Interface review of a minibinder for a Bradyrhizobium DUF3658 domain-containing protein

Target sequence: MNREQAEEIHEHLLDVVESLERAEGAISTLGEEARRMFASGLGAAGDAVYYELLFVLYKKFPDLRPPDKEPPHILSTLRWEEVSLPSSISEADIDRIIFSVLHSQWRKTAAIIGWALDRCGELGLVVSDEVLAARLGALAEADCIESQGDLRMWRHSEVRKKPSN

Starting binder, 70 residues: DDFDFDSTSAALLFYFFEDDVSDLEGMTKEERKEYIREKLKDANPPGVTESEIDSVLSVYRREAFNRIKR

A model of the two together, with the target as the first chain:
């Protein structure tokens, strides 16, 4: 395989990555049961594209790998208005959990999601990290919590309780 | 075959290990699982489930894609 052939294959594989991302985005708007139906297949497809196809190119032609930039770290694009909750879980239940782990000091969005997941597990509630992230976004948009940064970037955004309200 | 992120260990591991995405390159699927299993034992001493391992691997893959996409 020469460099020119590798460049063409690389462009096609990047198109596959983008299409998988769009498919994951569309699937993320479905209910929890439907999302579970696709989860294993999406994981297998993504793993094959990255670890078995793209890595072959990058091992032989390392300079095909894009420069090490700080890429957008958007982990979920799910919006609250797209969420379908099972009848066993209310919006108020999710809000209670979120506020139970929020602090008065700034905390990373990722940490709040992680602590909320642990709380859900303790209560026997099946709530995904993406649903919790969507609810945090809705609370911030309604000015019910304080936020800074793009909350879809869990590692580069922060949230806290509103002071004195 | 549960693929979710409602594990505290998976979310915290992602937060602390995001810069190690390249460590998984060149590994087989089973080697990647074992690598994550050992990391989770350090961060969450209670037993580690396959669901938690799969969740963390999913986070690593999404970060890997984020670094290369146009």
């Amino acid at each position: 395989m020469n460099r020119e052939q590798a460049e063409e294959i690389h462009e096609h594989l990047l198109d596959v990555v983008e299409s998988l991302e769009r498919a994951e985005g569309a699937i993320s708007t479905l209910g929890e049961e439907a999302r579970r139906m696709f989860a294993s297949g999406l994981g297998a497809a993504g793993d094959a594209v990255y670890y078995e196809l793209l890595f072959v190119l990058y091992k032989k032609f390392p300079d095909l790998r894009p420069p090490d930039k700080e890429p957008p770290h958007i982990l979920s694009t799910l919006r609250w208005e797209e969420v379908s909750l099972p009848s066993s879980i209310s919006e108020a239940d999710i809000d209670r959990i979120i506020f139970s782990v929020l602090h008065s000091q700034w905390r990373k969005t990722a940490a709040i999601i992680g602590w909320a997941l642990d709380r859900c597990g303790e209560l026997g509630l099946v709530v995904s990290d993406e649903v919790l992230a969507a609810r945090l976004g809705a609370l911030a948009e309604a000015d019910c919590i304080e936020s800074q940064g793009d909350l879809r970037m869990w590692r580069h955004s922060e949230v806290r309780k509103k002071p004195s309200n | 075959d549960d693929f979710d992120f409602d594990s505290t260990s998976a979310a915290l591991l992602f937060y602390f290990f995001e810069d190690d995405v390249s460590d998984l390159e060149g590994m087989t699927k089973e080697e990647r699982k074992e690598y994550i299993r050992e990391k989770l034992k350090d961060a969450n001493p209670p037993g580690v489930t396959e669901s938690e391992i799969d969740s963390v691997l999913s986070v690593y893959r999404r970060e890997a894609f984020n670094r290369i996409k146009r």

The starting binder lay across a largely helical surface. Its third helix set F65 and I68 into a hydrophobic patch that included target L14, V17, Y50 and Y58. Around them, binder E25 paired with target R65, and binder R32, R61, K69 and R70 met acidic side chains. The first helix reached target A110, G114 and R155. All structures and outcomes here were computed, and none was verified by measurement.

Candidate 1. With F5S, F14Y and E25K, the variant was predicted to perform far worse than the starting design. No reliable pose emerged. Binder E25 had hydrogen-bonded to target Y50 and formed a salt bridge with target R65, which a lysine would probably repel. Binder F5 and F14 had rested against target D129 and R155, so the blame could not be assigned to one swap.

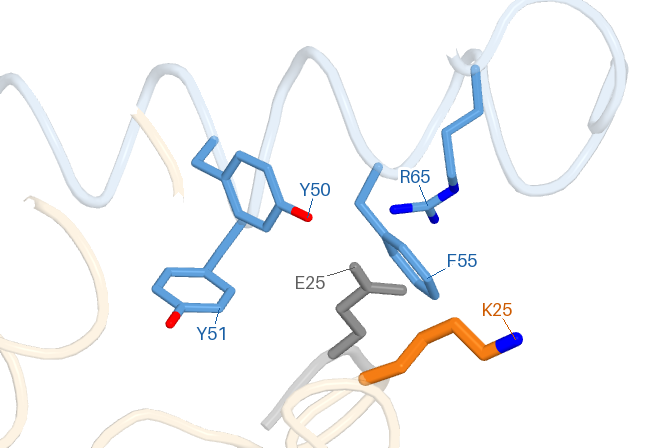
E25K overlaid on the earlier pose near target Y50, F55 and R65, with the old side chain gray, the new one orange and target residues blue. Dashes in these pictures mark polar contacts in a single prediction; the text counts only contacts that most of the models share.

Candidate 2. Next to the starting design, the D2N and I68K variant was expected to bind far worse. The model could not place it with confidence. Binder D2 had no lasting contact, whereas I68 had nestled among target L14, Y50, L54, Y58 and P66. Putting a charge into that nonpolar pocket was the likelier cause.

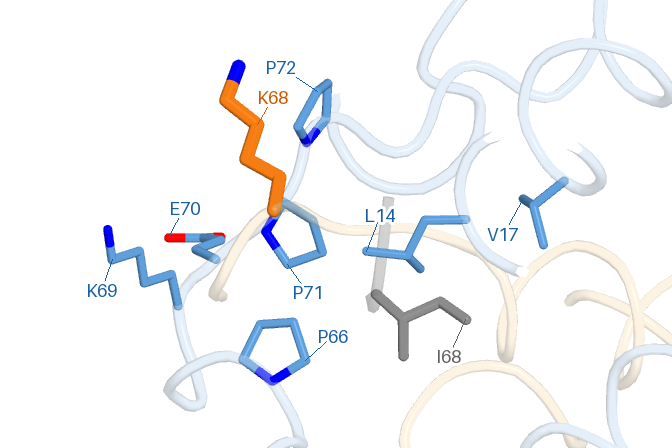
I68K overlaid on the earlier pose near target L14, V17 and P66.

Candidate 3. Following N44K and P45G, the complex showed improved predicted binding. Neither position, at the end of the binder's second helix, held a steady contact before or after, so contacts did not explain the gain. Glycine may have let the backbone turn more easily there. Both swaps were kept in the working design.

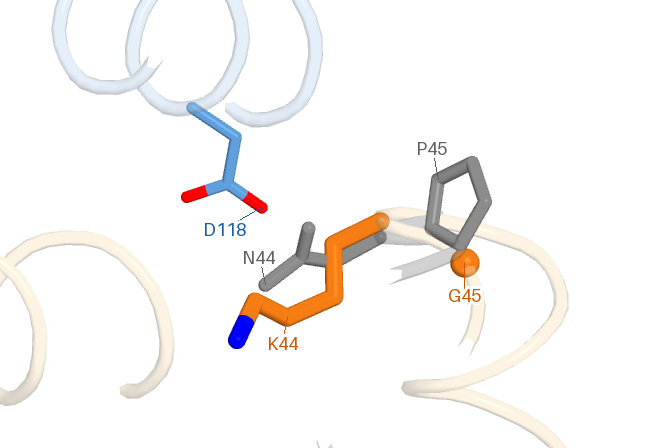
N44K and P45G near target D118, with the old binder overlaid on the new pose.

Candidate 4. L24E, F65M and I68K together were predicted to bind far more weakly than the working design. The pose became uncertain. Binder L24 had leaned on target Y51, and F65 on target V17, G46 and Y50. Charges now replaced nonpolar side chains at both 24 and 68, and the recurrence of I68K strengthened the suspicion against it.

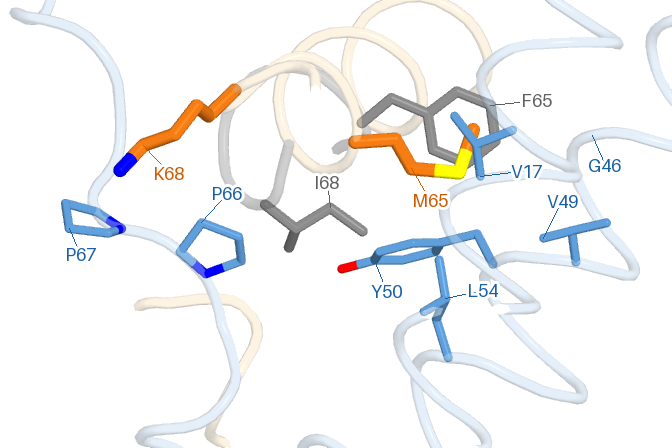
F65M and I68K beside target V17, Y50, L54 and P66.

Candidate 5. Upon G26W and N66D, the modelled complex formed less readily. The tryptophan, in a binder loop, reached target F55 and K59, where glycine had only grazed F55. However, position 66, previously free of steady contacts, now held a negative charge near target E21, and the pose shifted. Repulsion may have outweighed the added surface.

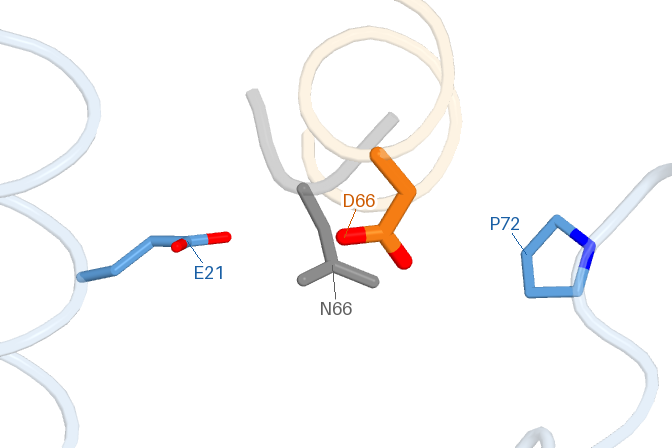
N66D beside target E21 and P72.

Candidate 6. The E25D, R61N and F65I variant performed worse than the working design in the prediction. Binder D25 kept the glutamate's contacts, but N61 gave up the salt bridge to target D47 and I65 no longer reached target G46. As the pose moved, binder I68 left target L14, while binder S9 gained a hydrogen bond to target D118. A looser third helix was the plausible cost.

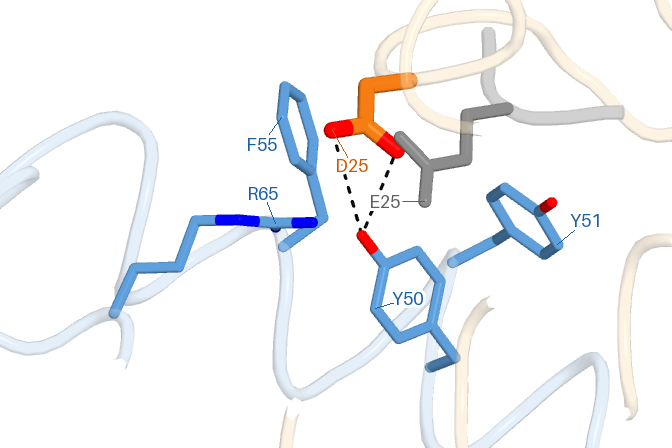
E25D beside target Y50, Y51, F55 and R65.

Candidate 7. With E25D, K44S and R67Y, the binder was expected to hold the target far less well. No dependable pose was found. Binder K44 had lacked steady contacts, R67 had only skimmed the target loop from P66 to K69, and aspartate at 25 had preserved its contacts in candidate 6. The old contacts offered no clear explanation.

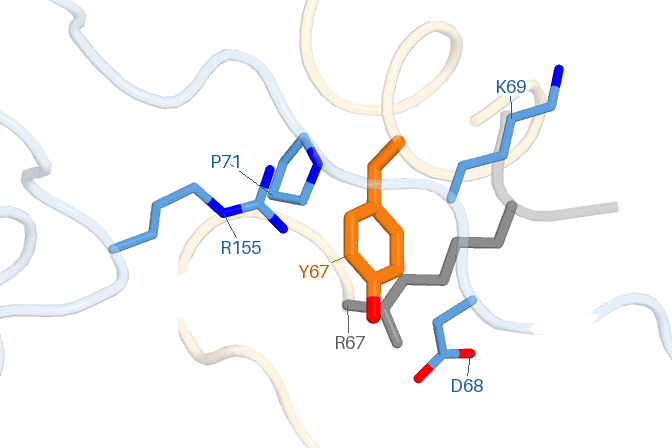
R67Y overlaid on the earlier pose near target D68, K69, P71 and R155.

Candidate 8. Following S9R, K44W and R67Q, predicted binding was essentially unchanged. Binder R9 formed a salt bridge with target D118, W44 lay against target W115, and Q67 hydrogen-bonded to the backbone of target K69. The pose shifted, and these new contacts brought no net benefit, so the swaps were not kept.

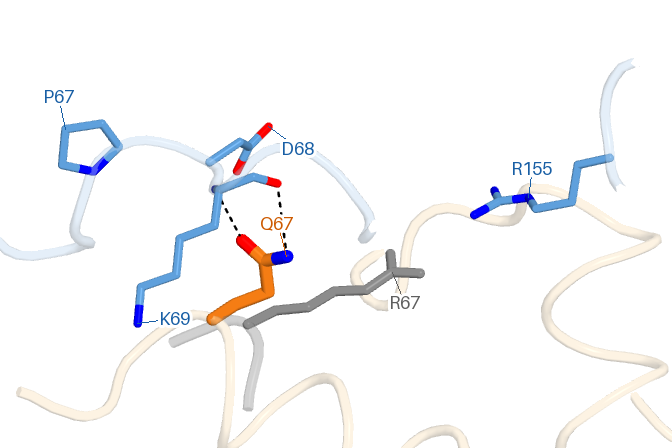
R67Q beside target P67, D68, K69 and R155.

Candidate 9. For E25A and R61T, the computed interaction was far weaker than the working design's. Alanine still touched target F55 but lost the hydrogen bond to Y50 and the salt bridge to R65. Threonine offered target D47 only a hydrogen bond, and binder R32 also lost its salt bridge to that residue. Stripping away these ion pairs probably drove the decline.

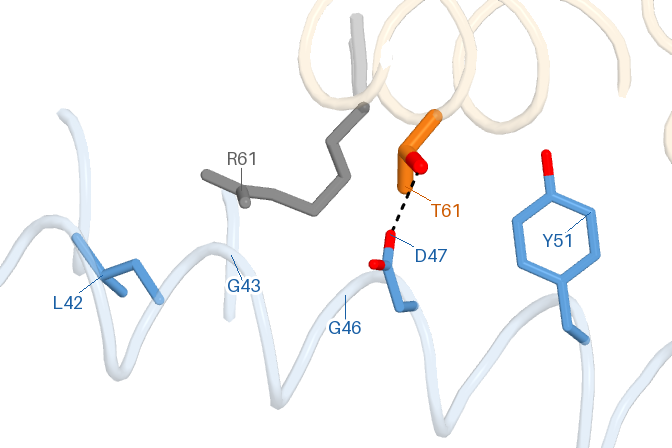
R61T beside target G43, G46, D47 and Y51.

Candidate 10. Upon A64R and K69Q, the complex was predicted to form far less readily. Binder R64 hydrogen-bonded to target Y50, which the alanine had simply rested against, but brought its charge close to target R65. Binder Q69 reduced the salt bridge with target E21 to a hydrogen bond. The pose moved and binder I68 left target Y58, so poorer charge matching and disturbed packing may both have contributed.

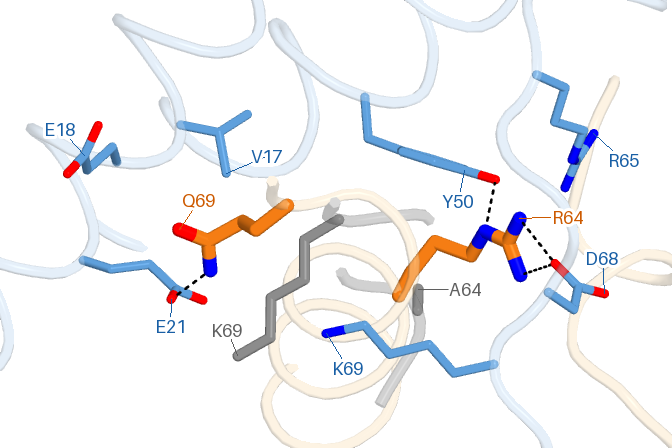
K69Q and A64R beside target V17, E21, Y50 and R65.

Candidate 11. The D2F, F65L and I68V variant was predicted to outperform the working design. Binder F2 found target L75, where the aspartate had no steady partner. L65 retained target V17 and Y50, and V68 retained target L14, Y58 and P66, though each touched less than its predecessor. The patch appeared to accept smaller nonpolar side chains, but no swap could be credited alone. All three were carried forward.

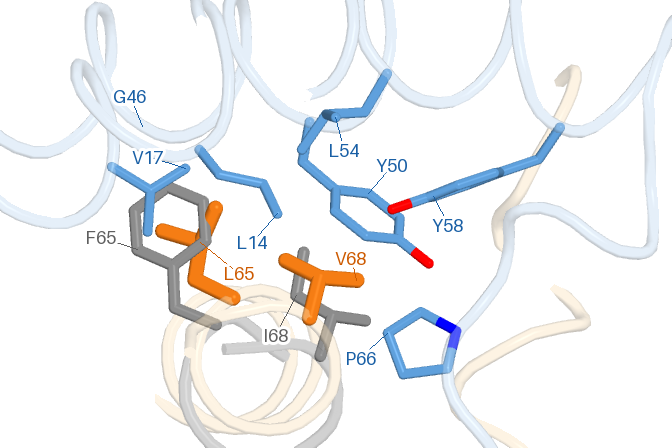
I68V and F65L among target L14, V17, Y50, Y58 and P66.

Candidate 12. Next to the updated working design, the L24R, E25D and R32H variant was expected to bind far worse. Binder R24 lost the leucine's contact with target Y51, and H32 traded the salt bridge to target D47 for a hydrogen bond to Y51. In a shifted pose, binder D25 kept target R65 but left Y50 and F55 and approached the like charge of D68. A new salt bridge from binder K29 to target D47 evidently did not compensate.

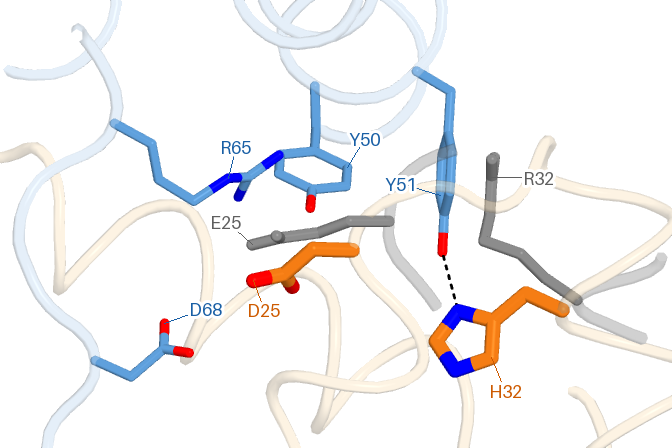
E25D and R32H near target Y50, Y51, R65 and D68, with the old binder overlaid on the new pose.

Candidate 13. Following S7Y, L13H and L24V, the modelled complex showed about the same binding. Binder Y7 found no partner, H13 gained a hydrogen bond and packing with target W115, and F2 left target L75. Binder V24 kept the contact with target Y51, suggesting that a smaller nonpolar residue sufficed there. The working design stayed as it was.

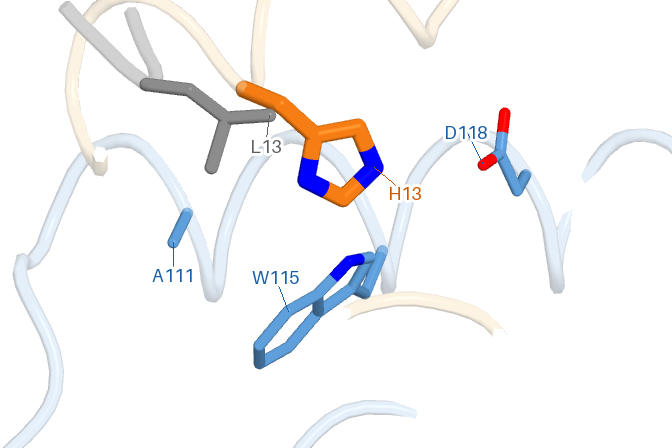
L13H beside target A111, W115 and D118.

Candidate 14. With T8R, L13I and F16E, all in the first helix, predicted binding was stronger than the working design's. Each position had previously made little or no contact. Now binder R8 formed a salt bridge with target D129, I13 settled against target G114 and W115, and E16 lay along target R107 and hydrogen-bonded to the K108 backbone. Binder F2 moved from target L75 to V17 and L20, while binder D1 came near the like charge of target E21. Better anchoring of this helix probably explained the gain, and all three swaps were kept.

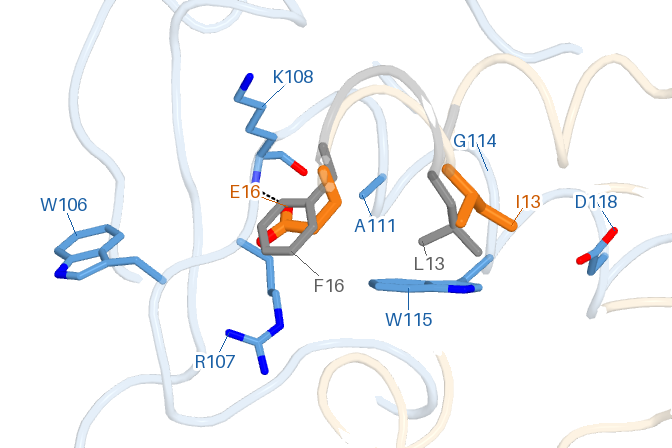
F16E and L13I beside target R107, K108, G114 and W115.

Candidate 15. Upon F14Y, S51K and Y60I, the complex was predicted to form about as readily. Binder positions 14 and 51 had no stable contact with either side chain, and position 60 only brushed target Y51. These positions seemed peripheral in this pose, and the swaps were not retained.

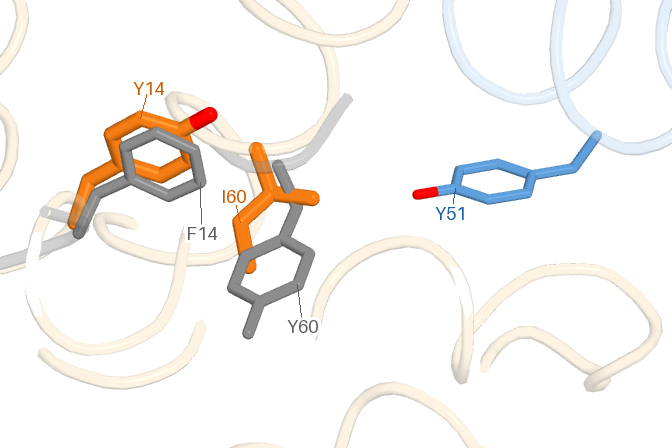
Y60I and F14Y, with target Y51 shown.

Candidate 16. The I13V, E18Q and R61N variant fared worse than the working design in the model. Valine preserved the contacts with target G114 and W115. Binder Q18, however, lost salt bridges to target K108 and R155, and N61 kept only a hydrogen bond to target D47. Binder Y15 also lost its backbone hydrogen bond to target K108. The neutralized charges were the likelier cause.

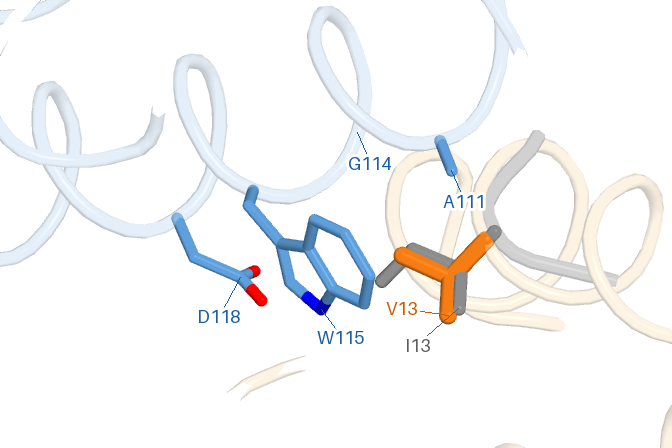
I13V beside target A111, G114, W115 and D118.

Candidate 17. With D1E, D42S and K69R, the binder was expected to hold the target about equally well. Binder R69 kept the salt bridge to target E21, suggesting that either basic residue served. Binder E1 avoided the aspartate's repulsion from target E21, but S42 lost a backbone hydrogen bond to target R107, and F2 slipped off target L20 and E24. Nothing was carried forward.

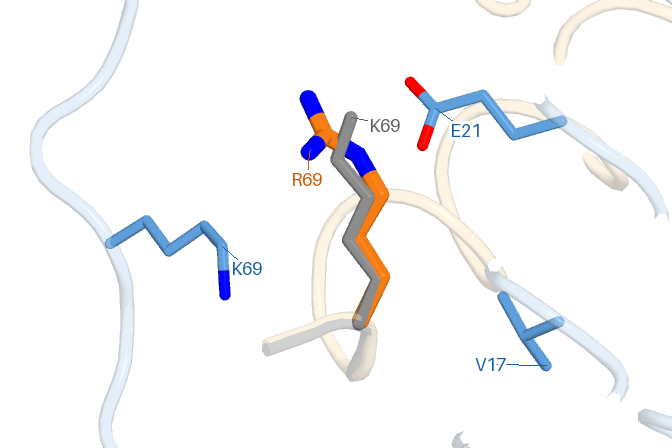
Binder K69R beside target V17, E21 and K69.

Candidate 18. Following S9N, Y15F and K44L, the complex showed impaired predicted binding. Binder S9 had by now come to touch target G114 and hydrogen-bond to D118, and asparagine did neither. Binder F15 still lay against target I74, A110 and R155, but without the backbone hydrogen bond to K108. Binder L44 touched target W115, as the lysine had in the working design. The lost hydrogen bonds may have mattered, as may binder F2 leaving target V17 and E21.

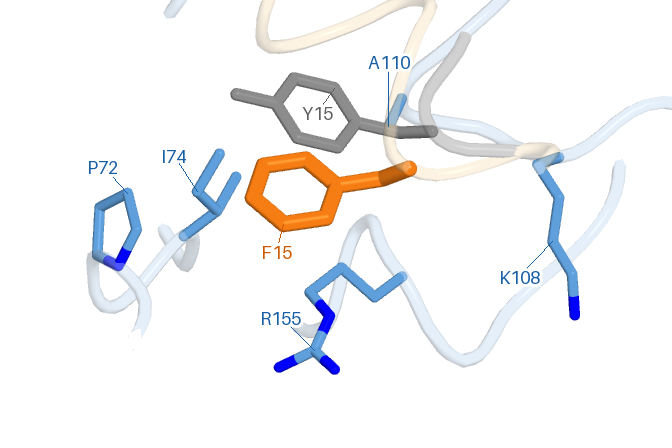
Y15F among target I74, K108, A110 and R155.

Candidate 19. L12Y, E16D and L65E gave far weaker computed binding than the working design. Binder Y12 kept the leucine's contacts and added target L117 and a hydrogen bond to D129, while D16 gained a salt bridge to target R107. However, binder E65 lost target Y50 and set a carboxylate against V17, and binder F2 left target V17 and L20. Charge in the hydrophobic patch probably outweighed the first helix's new contacts.

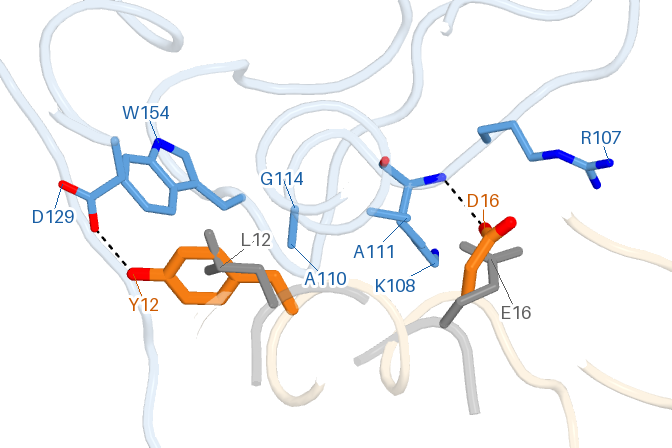
L12Y and E16D beside target R107, K108, A110, D129 and W154.

The best design overall was candidate 14, carrying D2F, T8R, L13I, F16E, N44K, P45G, F65L and I68V. It was predicted to bind far better than the start, with a confidently modelled interface.

Final sequence: DFFDFDSRSAALIFYEFEDDVSDLEGMTKEERKEYIREKLKDAKGPGVTESEIDSVLSVYRREALNRVKR

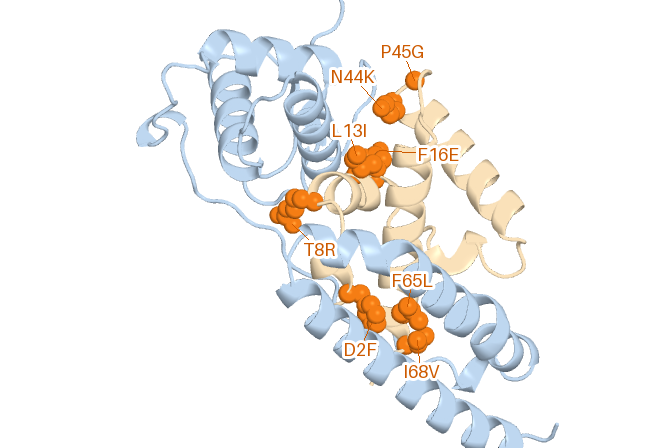
The final complex, with the target pale blue, the binder pale orange and the side chains that differ from the start as orange spheres.

Because swaps always came in groups, the preferences at single positions remained inferences. The predictions favored nonpolar side chains at binder 65 and 68, covering target L14, V17, Y50 and Y58, and at 24, against target Y51. Leucine at 65 and valine at 68 were enough. In the final model, binder F2 and F5 extended this coverage toward target L20, I27 and L42.

Around that core, the predictions favored complementary charges: glutamate at binder 25 for target Y50 and R65, arginines at 32 and 61 for target D47, and lysine or arginine at 69 for target E21. Binder R70, never varied, paired with target E11, D15 and E18. Along the first helix and the following loop, the favored design used R8 for target D129, S9 for D118, L12 and I13 around G114, Y15 and E16 near the K108 backbone, and binder E18 for target K108 and R155.

The predictions argued against charges at binder 24, 65 or 68, against shortening or neutralizing the salt-bridging residues at 18, 25, 32, 61 and 69, and against placing like charges near target R65 or, from binder 66, near target E21. Extra contacts at the edge did not rescue candidates that disturbed the hydrophobic patch or its surrounding ion pairs.